The site on this bacterial nucleotidyl transferase domain-containing protein poses a problem of mixed chemistry. A small nonpolar patch of phenylalanine, proline and leucine lies among acidic and basic side chains, so a binder has to cover a greasy surface while accommodating charges of both signs.

Target sequence: MKAILISAGKGERLYPLTKNTPKSLLEVGNGLTLLETQLHSLSENNIKDIIIIIGYKAEQIEAKIKDYHGKLNIKTIFNPFFDISNNLLSVWMARYCMNEDFISINGDDIFSPVVVENLLKSKHDITMVIDEKNEYDDDDMKVIHKDGQILEVSKKIDSKKANGESIGMIKFSNKGPKIYTNMLEEMVRDPENRNVFYLKAIQQIIDRGYKVNYSLCKETDWSELDFHPDLKLIRTYLKRNNILENLITKSDS

Starting minibinder, 64 residues: MKLTLEELLKIADELAEKYRNSPDEDIREIIEDYEKYYKIYKDEGNEKDASKTLKKLIKFLKRE

Predicted starting complex, target first:
Amino acid sequence: MKAILISAGKGERLYPLTKNTPKSLLEVGNGLTLLETQLHSLSENNIKDIIIIIGYKAEQIEAKIKDYHGKLNIKTIFNPFFDISNNLLSVWMARYCMNEDFISINGDDIFSPVVVENLLKSKHDITMVIDEKNEYDDDDMKVIHKDGQILEVSKKIDSKKANGESIGMIKFSNKGPKIYTNMLEEMVRDPENRNVFYLKAIQQIIDRGYKVNYSLCKETDWSELDFHPDLKLIRTYLKRNNILENLITKSDS
Amino acid sequence: MKLTLEELLKIADELAEKYRNSPDEDIREIIEDYEKYYKIYKDEGNEKDASKTLKKLIKFLKRE
Repeated sequence: MKAILISAGKGERLYPLTKNTPKSLLEVGNGLTLLETQLHSLSENNIKDIIIIIGYKAEQIEAKIKDYHGKLNIKTIFNPFFDISNNLLSVWMARYCMNEDFISINGDDIFSPVVVENLLKSKHDITMVIDEKNEYDDDDMKVIHKDGQILEVSKKIDSKKANGESIGMIKFSNKGPKIYTNMLEEMVRDPENRNVFYLKAIQQIIDRGYKVNYSLCKETDWSELDFHPDLKLIRTYLKRNNILENLITKSDS
Repeated sequence: MKLTLEELLKIADELAEKYRNSPDEDIREIIEDYEKYYKIYKDEGNEKDASKTLKKLIKFLKRE
């Protein structure tokens, strides 16, 4: 199993923290970077083959991953258009790494190992991790699901009709990788798709009659780093989940 | 049901007063940090992030 982290963005809502540091390398508590929290949860599930799609301050991420030499197999894919495009193009840049089963993960996500463990149990071609909340707002990547399948995924879904939120984690297995790479190739050839979220490709897959299943996660098992208030909340999350130091590099003993 | 910014602020303030003197330093710091950023976003006219700040504070405090 391989993980692909979508981490090319500039993190402008976290300025000035991101003036000289990419979001993935921001410290989120006790010397842990955002990236290190992701690597921890993946490693706890024996996922050691990691692709990181990079862009903003790419050289710093390239340097940081050397700390994991001999522990994890980390490779990078550089998107030079990170500042003039959205993440569909970033994902398309990684298409040649999608020739086997993989999990796609938003680079701003923090998630407990149990979220990955539950997702790995899915045998479906495409499985989206969702959180079922009491209410949704305009910034949520909302879903409508029925009978075990995702029918719609968009920020534009009426908040009263939504019955889940995508956390930005999707497993592709069996036929799923080929379905996804074919759709990505088709979509990037249309100029109207060059500045869109990658989840538009999932919606197009649904529209073509392919099944997209889901895995539930608990609201307490994930978070995201979008803007400054998130930092103290994430620190508390890490403390309460006993993620207080980098266990991958410091637990060599 | 969509709450206005004033409605969210009322709920957030009520919850914050309940926990303002909590023995848990992390709770106190989260309240202070969220109140700081709410004011920054409100003063900037950024109602989206002001509202998001209040919603996240409310969600956190309701679990306490």

All structures and binding effects described here are computed predictions, not experimental findings.

The starting binder lays helix 2 along the target from Phe227 to Lys239, while helix 3 reaches target Arg13, Asp139, Glu219, Asp226 and Asp230. Each design is made from, and compared with, the best so far, called the reference.

## Design 1: shifting acidic side chains

With E29N/D33E/E64G, computed binding goes down. On helix 2, Asn29 gives up the salt bridge to target Lys232, although Glu33 still rests against that lysine. Terminal Gly64 loses the bridge to target Arg240. The drop cannot be assigned to one replacement, and the starting sequence remains the reference.

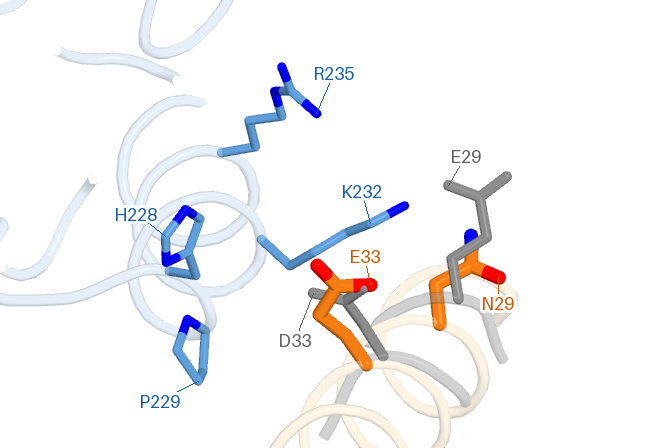
D33E and E29N near target Pro229 and Lys232, with old side chains gray, new ones orange and target residues blue. Dashes in these pictures mark polar contacts in a single prediction; only those that persist from model to model count as bonds in the text.

## Design 2: positions 29, 41 and 56

E29M/Y41N/K56E sends computed binding sharply down, and the binder cannot be placed reliably. In the reference, Tyr41 covers target Phe227 and Pro229, while Glu29 and Lys56 pair with target Lys232 and Asp230. Removing the ring and facing Asp230 with an acid are both plausible causes.

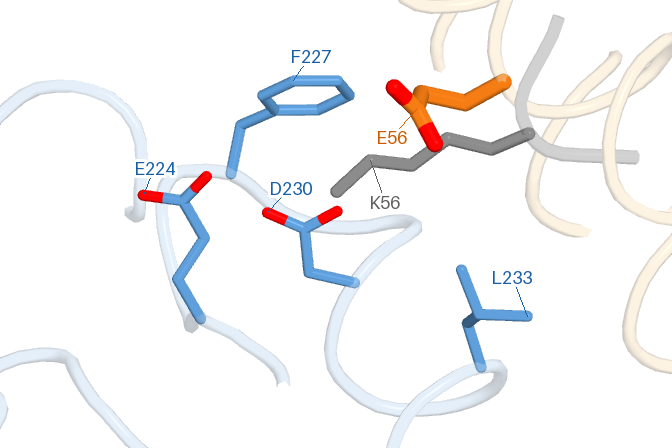
K56E beside target Phe227, Asp230 and Leu233.

## Design 3: similar shapes on helix 3

Computed binding falls a long way with D49N/R63K. Lys63 preserves the salt bridge to target Glu219. Asp49 pairs with target Arg13 and leans on Phe227, whereas Asn49 only grazes them. Position 49 is thus the likelier cause, since an amide offers neither charge nor much nonpolar surface.

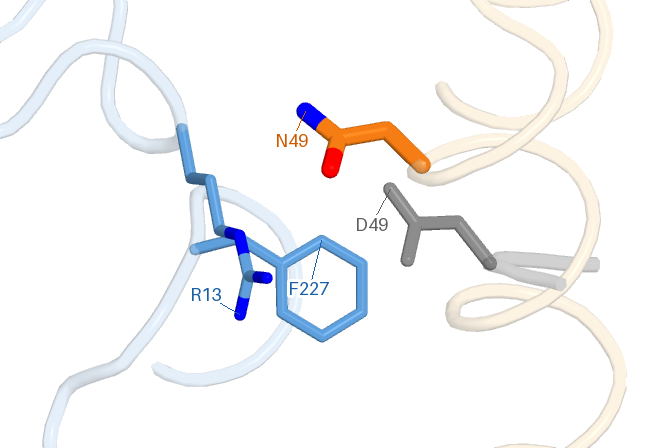
D49N with target Arg13 and Phe227.

## Design 4: an amide and an arginine

D33N/K59R leaves computed binding about level. Asn33 stays against target Lys232 and adds a hydrogen bond to the Pro229 backbone, while binder Tyr34 loses its own. On helix 3, Arg59 trades target Glu219 for Asp137 and Asp140. These look like even exchanges, and neither replacement is kept.

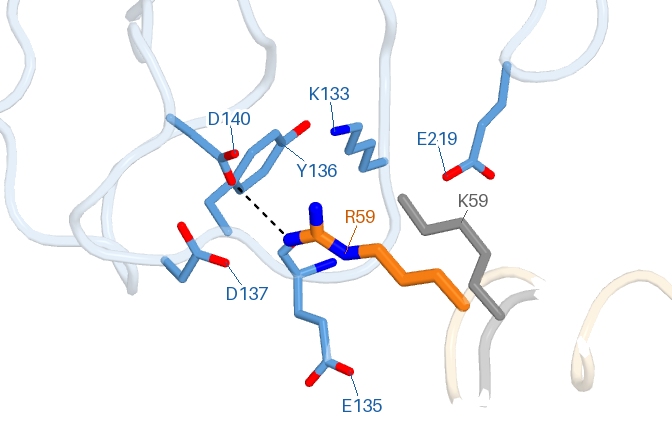
K59R among target Lys133, Asp137, Asp140 and Glu219.

## Design 5: positions 27, 37 and 52

For I27S/Y37I/K52Q, computed binding drops steeply, leaving no dependable model of the complex. Binder Ile27 has little contact to lose. Tyr37, however, lies on target His228 and Pro229, and Lys52 bridges target Asp139 and Asp226, so the missing ring or charge probably matters more.

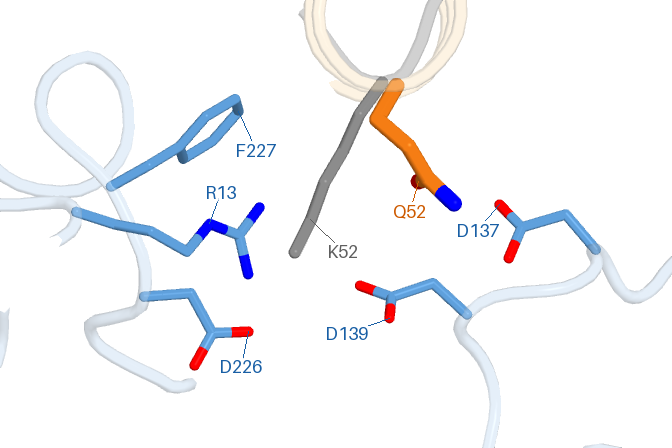
K52Q laid onto the reference pose, near target Asp139, Asp226 and Phe227.

## Design 6: positions 29, 30 and 52

E29R/I30S/K52L also takes computed binding far down. The new arrangement is uncertain, so only the old contacts offer clues. Arg29 would face target Lys232 with a like charge, Ser30 offers less surface to target Lys232 and Thr236, and Leu52 cannot pair with the target's aspartates.

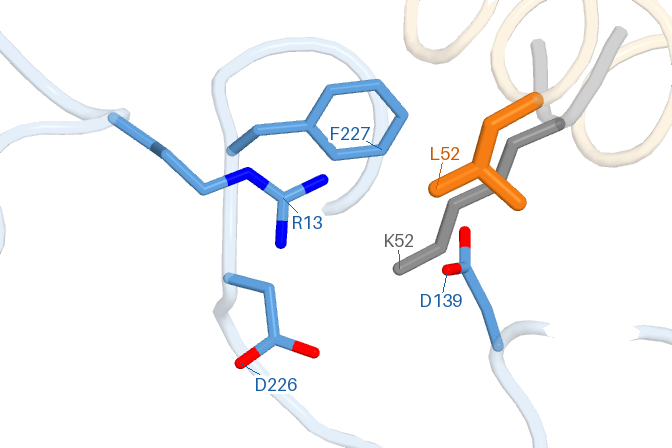
K52L with target Arg13, Asp139, Asp226 and Phe227.

## Design 7: the termini and position 41

A large fall in computed binding follows M1Y/Y41M/E64W. Position 1 makes no lasting contact either way, and Trp64 exchanges a salt bridge for packing against target Thr236 and Arg240. Met41 loses the tyrosine's hold on target Phe227 and Pro229, suggesting that a flexible chain substitutes poorly for a ring here.

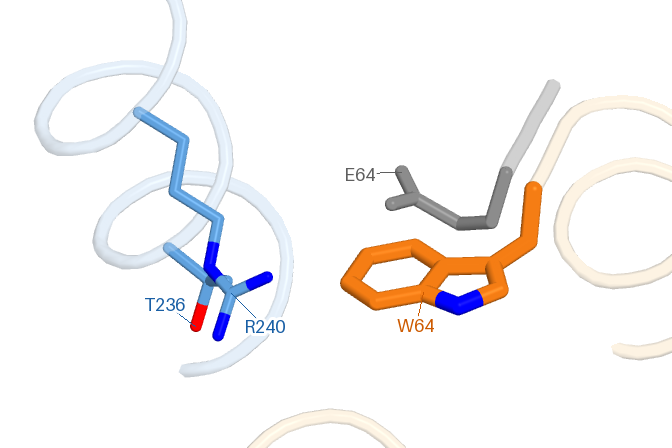
E64W beside target Thr236 and Arg240.

## Design 8: a more positive face

With E29K/I30K/D49N, computed binding goes far down and no trustworthy placement emerges. The new lysines take positions that contact target Lys232 in the reference, making repulsion plausible. D49N also appears in design 3, but is isolated in neither.

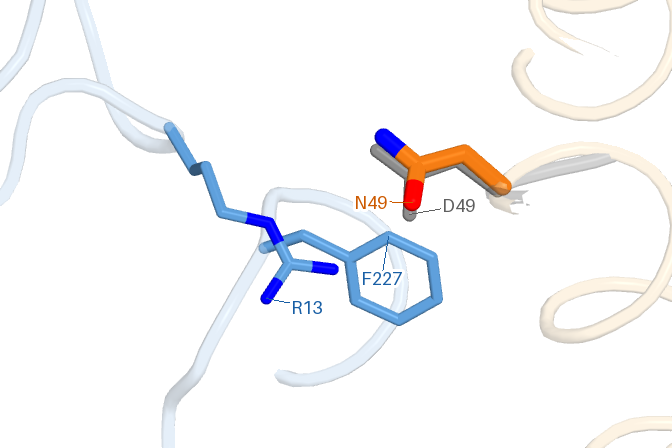
D49N overlaid on the reference pose, with target Arg13 and Phe227.

## Design 9: charge reversals and a proline

D33K/Y37P/K56E brings computed binding down heavily, and the bound geometry is unresolved. Pro37 removes the ring from target His228 and Pro229 and may distort helix 2. Lys33 and Glu56 would also meet like charges at target Lys232 and Asp230, respectively.

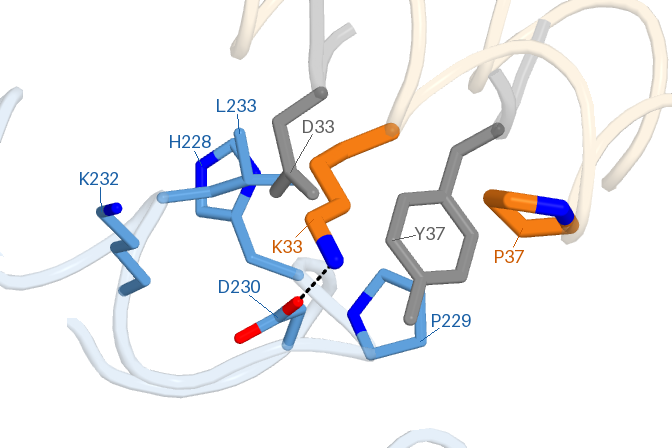
D33K and Y37P near target His228, Pro229 and Lys232.

## Design 10: positions 26, 37 and 59

Computed binding is much lower with D26N/Y37Q/K59R. Asn26 forfeits the salt bridge to target Lys239, and Gln37 touches target Pro229 but no longer His228. Arg59 makes the same switch that is tolerated in design 4, which points toward the helix 2 replacements.

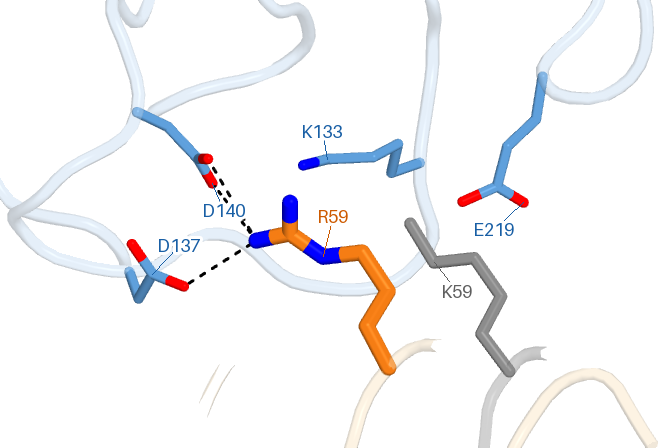
K59R with target Asp137, Asp140 and Glu219.

## Design 11: acids at 41 and 52

Y41D/K52E drives computed binding far down, with no credible docked structure. Asp41 would set a charge against nonpolar target Phe227 and Pro229, while Glu52 would confront target Asp139 and Asp226. Either could explain the result. The reference is still the starting sequence.

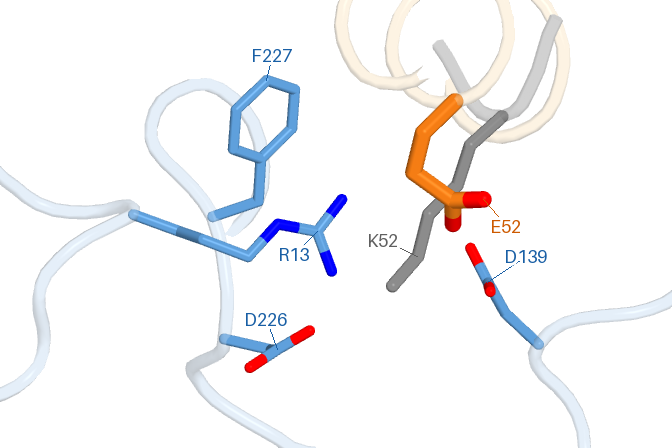
K52E near target Arg13, Asp139 and Asp226.

## Design 12: positions 37, 48 and 49

With Y37W/K48H/D49L, computed binding goes up. Trp37 presents a larger ring to target His228 and Pro229. His48 hydrogen-bonds to target Arg13, replacing the lysine's bridge to Asp139. Leu49 gives up charge pairing but fits against target Arg13 and Phe227, and binder Lys56 now also reaches Phe227. Better coverage of the nonpolar patch is a reasonable explanation, though the credit cannot be divided. All three replacements pass into the new reference.

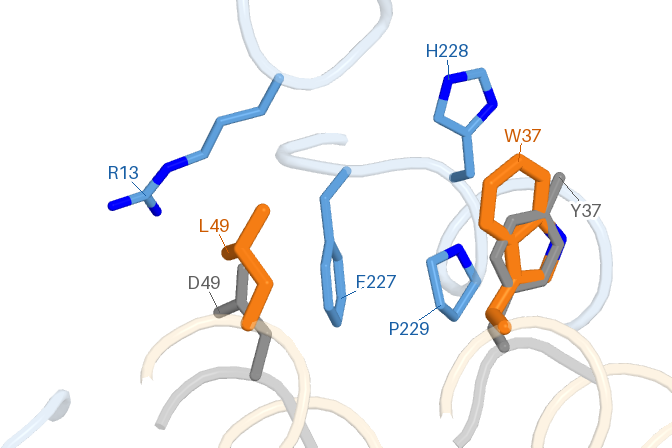
Y37W and D49L with target Arg13, Phe227, His228 and Pro229.

## Design 13: positions 34 and 53

Y34F/T53P lowers computed binding. Phe34 still touches target Pro229 but cannot hydrogen-bond to its backbone. Pro53 gains contact with target Phe227 and Pro229, while binder Tyr41 leaves Phe227 and Leu49 leaves target Arg13. A proline within helix 3 may disturb the surrounding fit, and the pair is set aside.

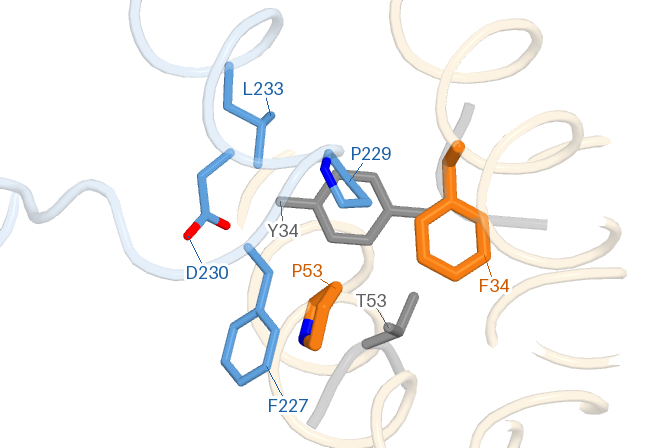
Y34F and T53P beside target Phe227 and Pro229.

## Design 14: positions 27, 29 and 62

Computed binding declines with I27R/E29G/K62A. Position 27 remains unengaged, Gly29 loses the salt bridge to target Lys232, and Ala62 loses one to target Glu135. Glycine might also loosen helix 2, but these effects cannot be separated. The reference stands.

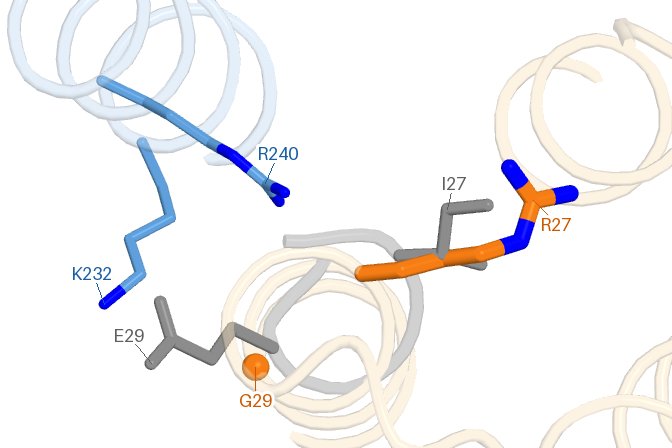
E29G and I27R with target Lys232 and Arg240.

## Design 15: positions 34 and 64

Y34G/E64Q moves computed binding up, and both replacements enter the reference. Gly34 loses the tyrosine's packing and hydrogen bond at target Pro229, and Gln64 loses the bridge to target Arg240. Binder Thr53 now settles against Pro229. Removing bulk may let the helices seat differently, but the contacts do not really explain the gain.

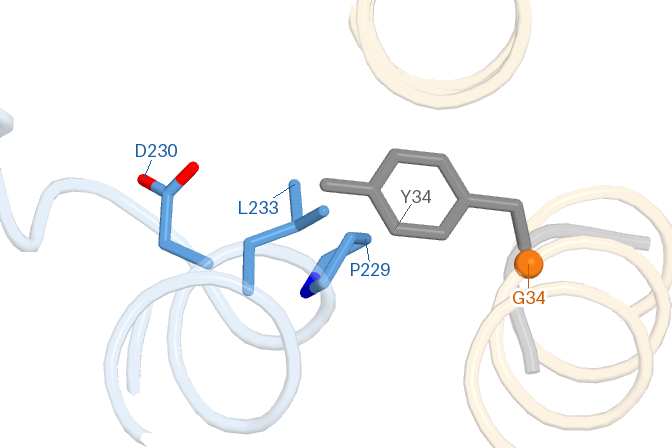
Y34G near target Pro229, Asp230 and Leu233.

## Design 16: redistributing aromatic rings

With W37L/K52F/T53F, computed binding goes down sharply. The binder shifts, Leu37 retains target His228 but not Pro229, and Phe53 only brushes His228. Phe52 rests on target Arg13, without the lysine's bridges to Asp139 and Asp226. The added rings apparently cannot compensate for the lost packing and charge.

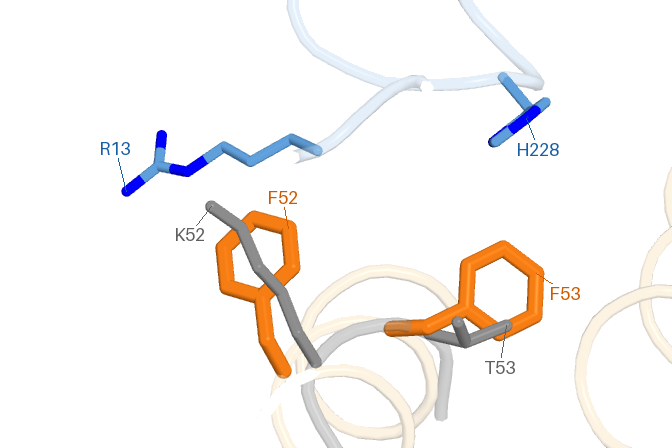
K52F and T53F near target Arg13 and His228, with the old binder laid onto the new pose.

## Design 17: positions 29 and 55

Computed binding is essentially unchanged by E29D/K55H, which is not carried forward. The shorter Asp29 scarcely reaches target Lys232, and His55 loses a marginal contact with target Asp137. This suggests that the Glu29 salt bridge contributes little.

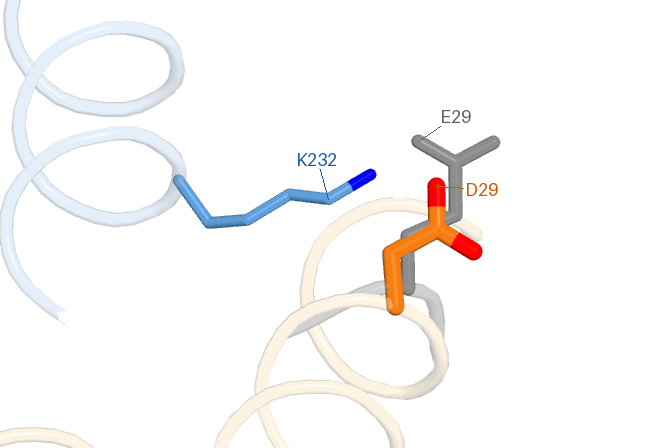
E29D beside target Lys232.

## What the predictions favor

The best overall is design 15, carrying Y34G/Y37W/K48H/D49L/E64Q. Its computed binding is far above that of the start, and its interface is predicted with confidence.

Final sequence: MKLTLEELLKIADELAEKYRNSPDEDIREIIEDGEKWYKIYKDEGNEHLASKTLKKLIKFLKRQ

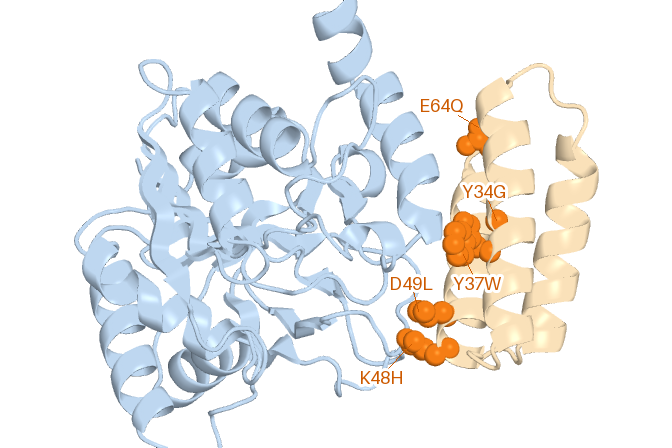
The final complex, with the target pale blue, the binder pale orange and side chains that differ from the start as orange spheres.

The predictions favor a nonpolar center over target Phe227, His228, Pro229 and Leu233: aromatic rings at binder positions 37 and 41, leucine at 49, and Ile30 and Phe60 alongside. Next to this center they favor binder Lys52 for target Asp139 and Asp226, and binder Lys56 for target Asp230. Farther out, binder Asp26 pairs with target Lys239, and binder His48 hydrogen-bonds to target Asp139 in the final model. The tyrosine at 34 and the salt bridges from 29 and 64 appear dispensable.

Because replacements always come in groups, these preferences are inferences. The predictions argue against removing the rings at 37 or 41, neutralizing or reversing Lys52, placing an acid at 56 or asparagine at 49, facing target Lys232 with positive charge, and putting proline into either contacting helix.